# Substitutions in a nanobody designed against a transposase

Target, a transposase (possibly a single domain of it): MRTRTLRFGLYADQQGLAWVREVVVAAVGSRSARIVGESVVRTFSGSELTTADVYDLLAEQWAVEHPGRSSGAREPVELRVHLVCSLRTWRAIRKTVIKALCPEGTAPHVCRVPWMAA

Starting nanobody, numbered sequentially along the chain: EVQLVESGGGVVQPGGSLRLSCAASGFTFSNANIYWYRQAAGIERELIASIKEYGHLTYADSVKGRFTISRDNSENTMYLQMNSLRAEDTGLYYCVKYPLSDTPGDSPPPDKHWGQGTLVTVSS

Structure prediction before any mutation:
Amino acid sequence: MRTRTLRFGLYADQQGLAWVREVVVAAVGSRSARIVGESVVRTFSGSELTTADVYDLLAEQWAVEHPGRSSGAREPVELRVHLVCSLRTWRAIRKTVIKALCPEGTAPHVCRVPWMAA
Amino acid sequence: EVQLVESGGGVVQPGGSLRLSCAASGFTFSNANIYWYRQAAGIERELIASIKEYGHLTYADSVKGRFTISRDNSENTMYLQMNSLRAEDTGLYYCVKYPLSDTPGDSPPPDKHWGQGTLVTVSS
Repeated sequence: MRTRTLRFGLYADQQGLAWVREVVVAAVGSRSARIVGESVVRTFSGSELTTADVYDLLAEQWAVEHPGRSSGAREPVELRVHLVCSLRTWRAIRKTVIKALCPEGTAPHVCRVPWMAA
Repeated sequence: EVQLVESGGGVVQPGGSLRLSCAASGFTFSNANIYWYRQAAGIERELIASIKEYGHLTYADSVKGRFTISRDNSENTMYLQMNSLRAEDTGLYYCVKYPLSDTPGDSPPPDKHWGQGTLVTVSS
């Protein structure tokens, strides 16, 4: 099995990141996969663009979904989780995470943590 | 070459409907994150709707219940159905493809790809 990376753009504070980490751990659960690393990044190697530049729409999504509310310490970041697993397992975990981040499915909804899966 | 072309704008009365189209070439909508923005004169662009991977949808509160985003992968086209239009919906409407980060580590993120926009005017 190869090392494969889950990447999520998130508009999150520390509580939001903690929640998303729990979602990822739960999605790995009983599957044939092992978490071998994790990082939260704010920049991209070889680019002057930041996650605030790339994921700017997530902050805007927060604003339009929470009118009149402060975003607090939320910032656009990219969560990277490194897994040892098959591609099929990687896809299953990724889908499970997306479903947990968005429990309303395809219905219009308000996101606790605005997200973009890579 | 990635291209997005918006169409379907026009002049309508308040309470009317329009259907905007966003036609794509150079990529496939089924695995892309696509967003609709609008911009009225003199203000910042506003995100109004998105369709993410696997059909996940978001809408700005100002358009919920009135606008519906959909995708036709066989025509590689996304639609914005706009009902119960109001004067404040007047503006230039853009679709945009936001990057998918499917490349390892050191690659720069893909650029956003914007269309040219289609004008919607809601007036009596």

All structures and outcomes described here are computational predictions, and none has been tested in the laboratory.

## 1. Positions 108 and 110

The first variant changed proline 108 to valine and proline 110 to tyrosine in the binder's CDR3 loop. Pro108 had only grazed target Ser45, Gly46 and Ser47, and Pro110 had no lasting contact.

Predicted affinity rose over the starting design, and this variant became the baseline for further substitutions. Val108 rested against target Arg7, while Tyr110 hydrogen-bonded to target Arg7 and Glu78 and lay against Phe44 and Val54. The aromatic ring probably covered underused hydrophobic surface, although either substitution could have contributed.

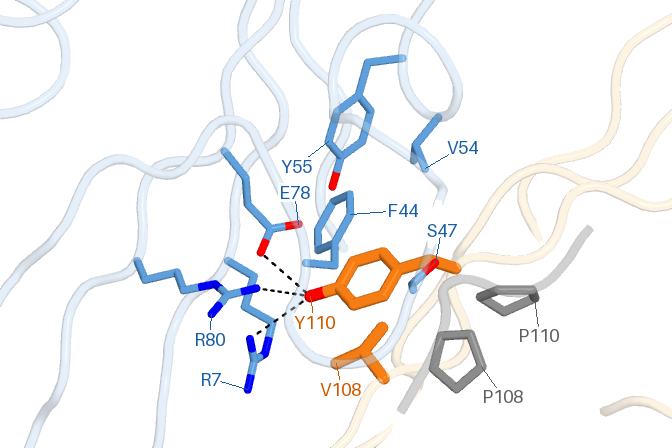
Proline 108 to valine and proline 110 to tyrosine (old side chains gray, new orange), with target residues in blue, including Arg7, Phe44, Val54 and Glu78. Throughout, dashed lines are the polar contacts of just the one model drawn; only those that persist from model to model count as bonds in the text.

## 2. Positions 53 and 112

Next came glutamate 53 to tyrosine in CDR2 and lysine 112 to valine in CDR3. Glu53 had formed a salt bridge with target Arg94. Lys112 had formed one with target Asp56 and hydrogen-bonded to the backbone of target Asp53.

Predicted affinity fell sharply, and the baseline stood. The nanobody could not be placed reliably, leaving no new contacts to interpret. Removing two charge pairs at once may have been responsible, though they need not have mattered equally.

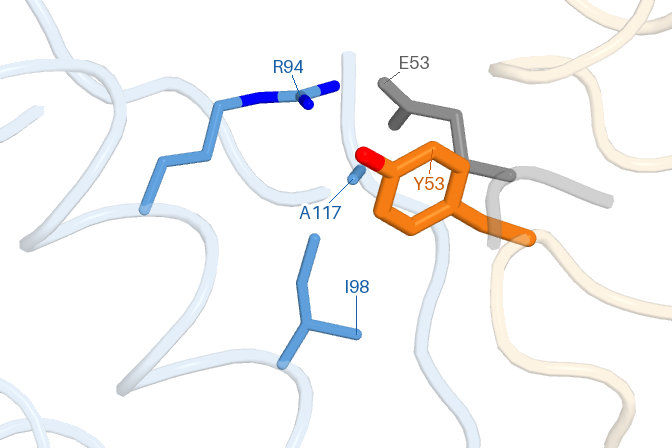
Glutamate 53 to tyrosine, with target Arg94, Ile98 and Ala117.

## 3. Positions 52 and 98

This variant combined lysine 52 to tyrosine in CDR2 with tyrosine 98 to tryptophan in CDR3. Lys52 had lain along target Trp115 and hydrogen-bonded to its backbone. Tyr98 had touched target Leu57 and Met116 and hydrogen-bonded to Asp56.

The result was a large predicted loss, so neither was kept. No dependable binding arrangement emerged. Both replacements are bulkier, and these closely fitted positions may have had no room for them.

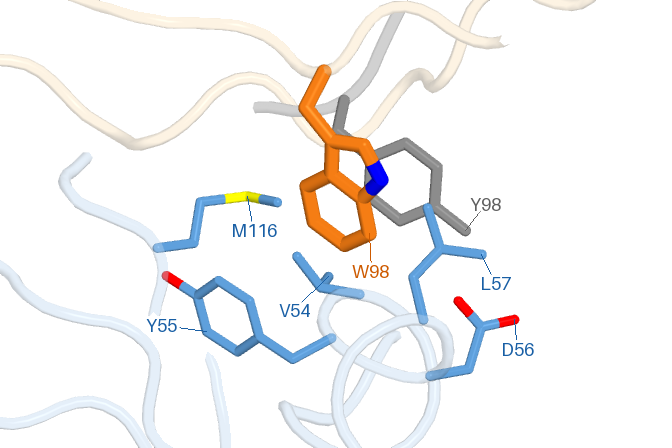
Tyrosine 98 to tryptophan, with target Asp56, Leu57 and Met116.

## 4. Positions 53 and 110

The binder's glutamate 53 was changed to methionine, and tyrosine 110 to methionine. Glu53 had paired with target Arg94, and Tyr110 had engaged target Arg7, Glu78, Phe44 and Val54.

The modelled interface deteriorated, and the variant was set aside. Met53 settled against target Ile98, but Met110 found no consistent partner. Losing the ring's contacts seems the likelier cause, since a flexible methionine offers neither a broad flat face nor a hydroxyl.

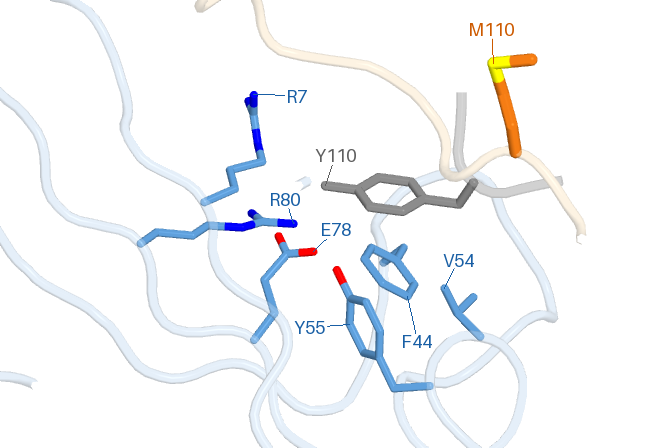
Tyrosine 110 to methionine, with target Arg7, Phe44, Val54 and Glu78.

## 5. Positions 53 and 100

Glutamate 53 to threonine again removed the partner of target Arg94. With it came leucine 100 to methionine in CDR3, where Leu100 had brushed target Arg94 and Ala117.

Predicted affinity was essentially unchanged, and the baseline was retained. Thr53 touched target Ile98, Met100 remained peripheral, and the backbones of binder Gly105 and Asp106 gained hydrogen bonds to target Arg7. The Arg94 salt bridge therefore looked replaceable, which cast suspicion on the loss of Lys112 in variant 2 and of Tyr110 in variant 4.

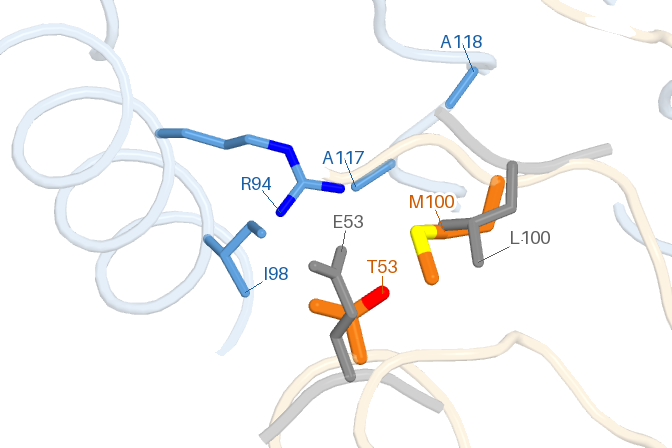
Glutamate 53 to threonine and leucine 100 to methionine, with target Arg94, Ile98, Ala117 and Ala118.

## 6. Positions 104 and 110

Two CDR3 substitutions followed, proline 104 to leucine and tyrosine 110 to tryptophan. Pro104 had rested against target Arg4, Leu87 and Trp90, and Tyr110 had contacted target Arg7, Glu78, Phe44 and Val54.

There was no clear predicted gain or loss, and neither was adopted. Leu104 only skimmed target Arg7, while Trp110 lay against target Val54 and hydrogen-bonded to its backbone. Compared with methionine, this suggested that an aromatic ring beside Val54 mattered more than tyrosine's particular hydrogen bonds.

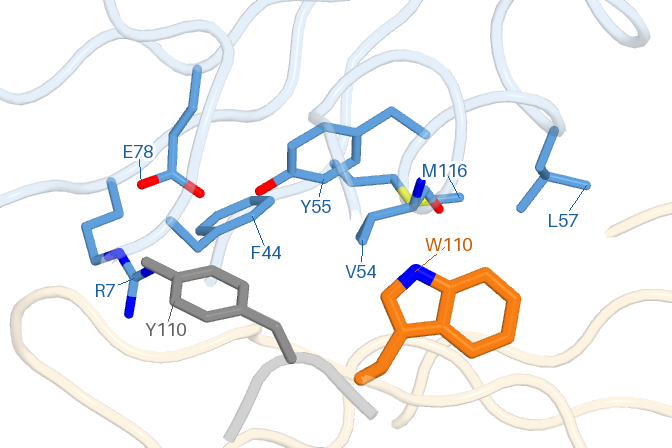
Tyrosine 110 to tryptophan, with target Arg7, Phe44, Val54 and Glu78.

## 7. Position 105

A single substitution, glycine 105 to aspartate, altered a CDR3 residue with no regular target contact.

Predicted affinity held level, so the glycine stayed. Asp105 hydrogen-bonded to target Arg7 through its backbone, while binder His56 lost a hydrogen bond to the backbone of the target's own Gly105. The new carboxylate found no partner, which may be why it made little difference.

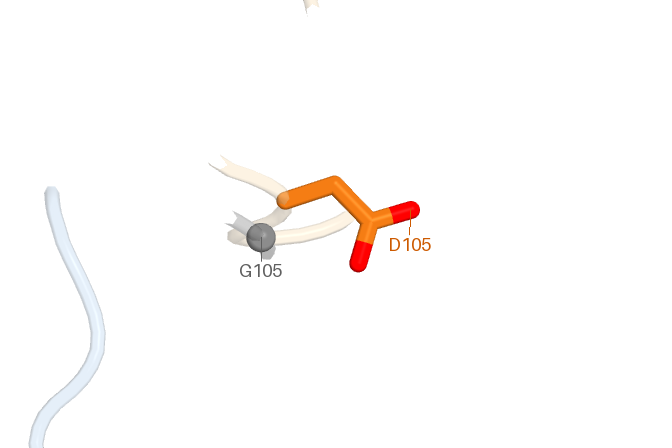
Glycine 105 to aspartate, with no target residue near enough to be drawn.

## 8. Positions 54 and 101

Tyrosine 54 to arginine in CDR2 was paired with serine 101 to methionine in CDR3. Tyr54 had leaned on target Lys95 and Ile98, whereas Ser101 had scarcely reached target Arg94 and Ala118.

Predicted affinity decreased steeply, and both were discarded. The modelled complex was too uncertain to show contacts. An arginine near target Arg94 and Lys95 might suffer charge repulsion, but the methionine could also have done harm.

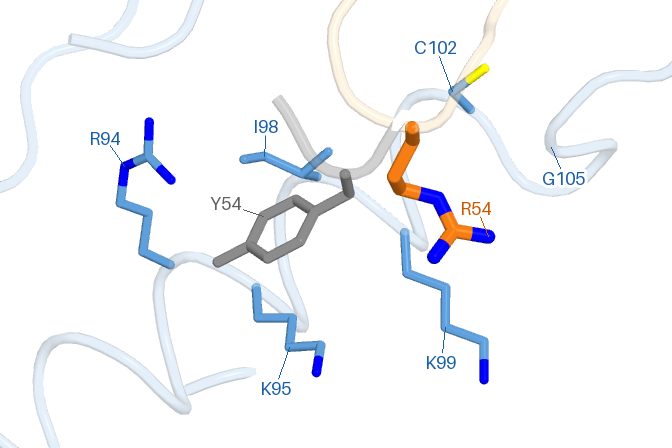
Tyrosine 54 to arginine, with target Arg94, Lys95, Ile98 and Lys99.

## 9. Positions 35 and 55

This variant changed tyrosine 35 to leucine in CDR1 and glycine 55 to aspartate in CDR2. Tyr35 had contacted target Leu57 and Met116, and Gly55 had lightly touched target Thr106.

The modelled interface improved, and both substitutions entered the baseline. Leu35 kept the contact with target Leu57, Asp55 had no stable partner, and binder Tyr110 gained contact with target Leu49. A smaller hydrophobic residue may have let the surfaces settle together, but the contacts do not clearly explain the gain.

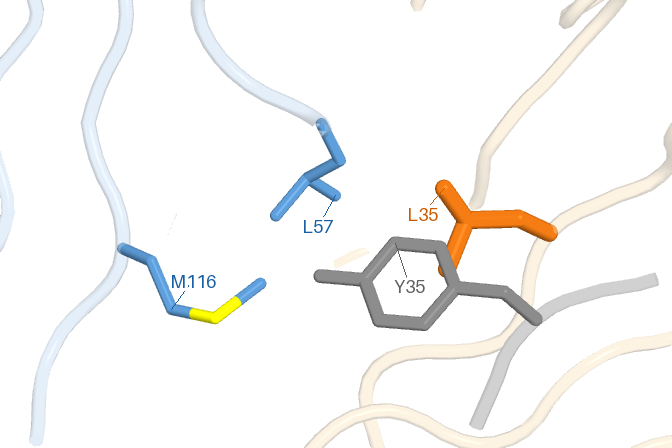
Tyrosine 35 to leucine, with target Leu57 and Met116.

## 10. Positions 52 and 98

The binder next received lysine 52 to asparagine and tyrosine 98 to phenylalanine. Lys52 had lain along target Trp115, hydrogen-bonding to its backbone and to Gln61. Tyr98 had hydrogen-bonded to target Asp56 and touched Leu57 and Met116.

A large predicted loss left the baseline in place. No trustworthy placement of the nanobody was found. Asparagine is probably too short to reproduce lysine's contacts, and phenylalanine lacks the hydrogen-bonding hydroxyl. With variant 3, this suggested that at least one of these positions was very selective.

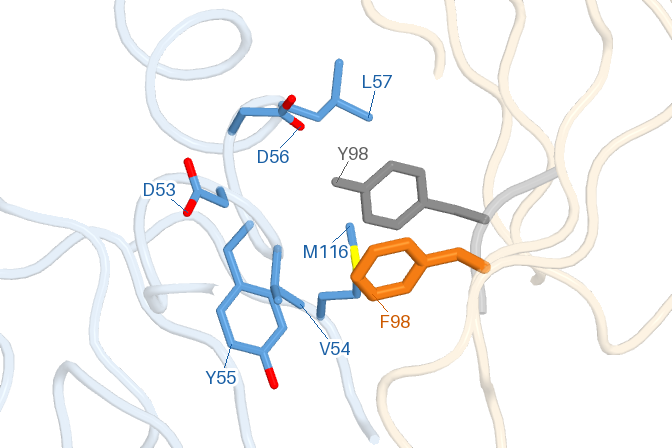
Tyrosine 98 to phenylalanine, with target Val54, Asp56, Leu57 and Met116.

## 11. Positions 57 and 102

Leucine 57 to proline in CDR2 accompanied aspartate 102 to asparagine in CDR3. The binder's Leu57 had made marginal contact with target His109, and Asp102 had formed a salt bridge with target Arg91.

The modelled interface deteriorated badly, and the pair was dropped. Pro57 held no contact, Asn102 merely brushed target Trp90 and Arg94, and binder His56 came away from target Cys102 and Trp115. Proline may have distorted CDR2 and displaced its neighbour, with the lost charge pair possibly adding to the cost.

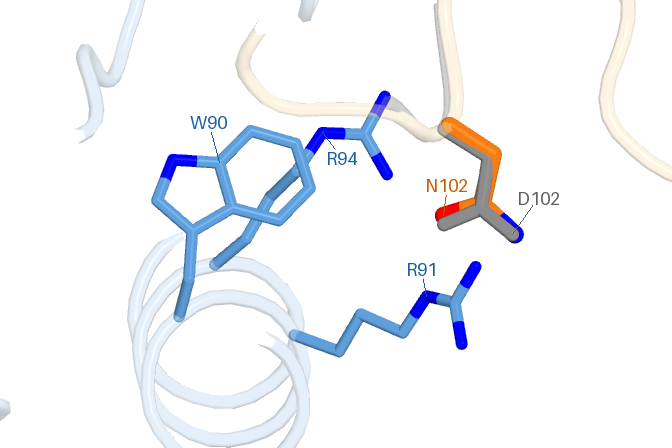
Aspartate 102 to asparagine, with target Trp90, Arg91 and Arg94.

## 12. Positions 53 and 105

Here the binder's substitutions were glutamate 53 to aspartate and glycine 105 to glutamate. Glu53 had paired with target Arg94, and Gly105 had just reached target Arg7.

Predicted affinity fell far below the baseline, which was kept. Yet Asp53 preserved the salt bridge and touched target Ile98, while Glu105 paired with target Arg2 and made a backbone hydrogen bond to Arg7. Elsewhere, backbone hydrogen bonds from binder Asp61 to target Val64 and from binder Ser101 to target Arg94 disappeared, as did the contact between binder Tyr110 and target Leu49. These mixed changes do not readily explain so large a loss, and added salt bridges evidently did not ensure a predicted gain.

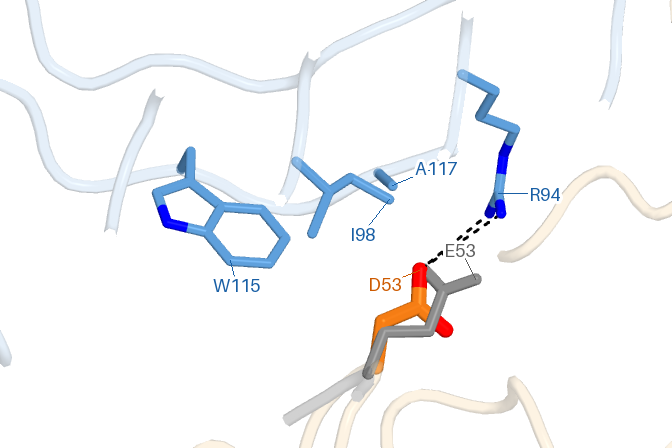
Glutamate 53 to aspartate, with target Arg94, Ile98, Trp115 and Ala117.

## 13. Position 99

Proline 99 to phenylalanine was made alone, at a CDR3 position that had only grazed target Met116.

Predicted affinity increased greatly, making this the new baseline. Phe99 itself made no persistent target contact. Instead, binder Leu100 now lay against target Tyr55 and Ala118, and binder Lys52 reached target Met116. Some contacts were lost, including the hydrogen bond from binder Tyr98 to target Asp56. The benefit was probably indirect: replacing a rigid proline may have reshaped the loop and brought its hydrophobic neighbour onto the target.

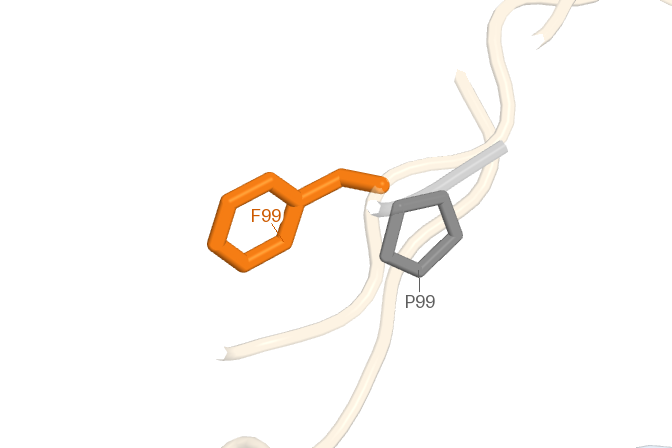
Proline 99 to phenylalanine, with no target residue close enough to appear.

## 14. Positions 52 and 101

This variant took the binder's lysine 52 to valine and serine 101 to glutamine. Lys52 had contacted target Trp115 and Met116 and hydrogen-bonded to the Trp115 backbone. The backbone of Ser101 had bonded to target Arg7.

The predicted loss was large, and neither was carried forward. Val52 still touched Trp115 but lacked the hydrogen bond and the Met116 contact, while Gln101 had no steady partner. Every variant replacing Lys52 had fared badly, suggesting a need for its long chain and terminal amine, although it was never changed alone.

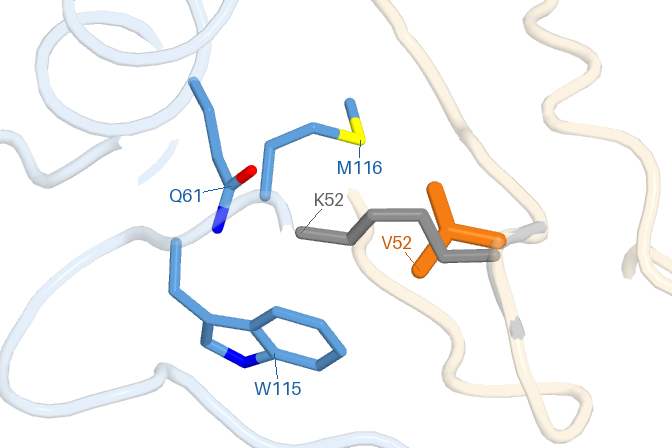
Lysine 52 to valine, with target Gln61, Trp115 and Met116.

## 15. Positions 54 and 101

Tyrosine 54 to glutamate was combined with serine 101 to tryptophan. Binder Tyr54 had rested on target Lys95 and Ile98, and Ser101 had made its backbone hydrogen bond to target Arg7.

Predicted affinity decreased, so the baseline remained. Both new residues preserved those contacts, though binder Tyr110 lost touch with target Asp53. The contacts explain little here. Glutamate may cover hydrophobic Ile98 less well than a ring does, or the bulky tryptophan may have strained CDR3.

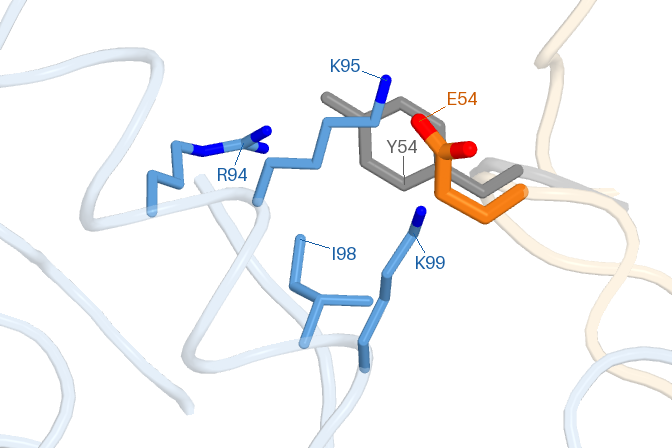
Tyrosine 54 to glutamate, with target Arg94, Lys95, Ile98 and Lys99.

## 16. Position 53

Glutamate 53 to threonine was now made by itself, removing the binder's salt bridge with target Arg94.

Predicted affinity stayed about the same, and the baseline kept its glutamate. Thr53 nestled against target Ile98 and Trp115. As in variant 5, modest hydrophobic contact apparently made up for the charge pair.

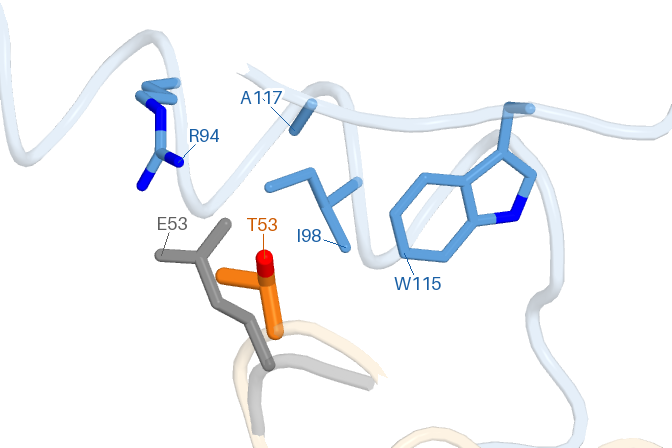
Glutamate 53 to threonine, with target Arg94, Ile98, Trp115 and Ala117.

## The final design and what the predictions favor

The best design was variant 13, with predicted affinity far above the start. It carried tyrosine 35 to leucine, glycine 55 to aspartate, proline 99 to phenylalanine, proline 108 to valine and proline 110 to tyrosine.

Final nanobody: EVQLVESGGGVVQPGGSLRLSCAASGFTFSNANILWYRQAAGIERELIASIKEYDHLTYADSVKGRFTISRDNSENTMYLQMNSLRAEDTGLYYCVKYFLSDTPGDSVPYDKHWGQGTLVTVSS

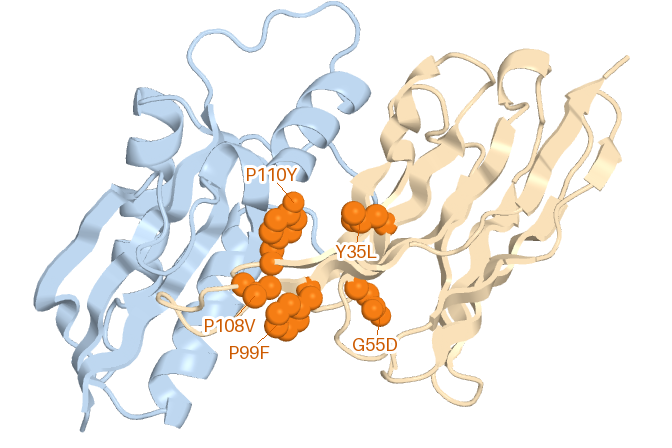
The whole final complex, with the target pale blue, the binder pale orange and side chains that differ from the start as orange spheres.

The predictions favor a binder that covers the target's hydrophobic surface: Leu35 and Tyr98 on target Leu57, Leu100 on target Tyr55 and Met116, and an aromatic residue at 110 on target Val54. They also favor phenylalanine over proline at 99, the only gain isolated to one substitution, probably through its effect on loop shape.

On the less certain evidence of paired substitutions, they favor keeping Lys52 against target Trp115, Lys112 opposite target Asp56, Tyr54 over target Lys95 and Ile98, and a small residue at 101. Binder position 53 accepts glutamate or threonine about equally. The changes to avoid appear to be replacing Lys52 or Tyr98, putting a charge at 54, introducing proline at 57 while neutralizing Asp102, and combining aspartate at 53 with glutamate at 105.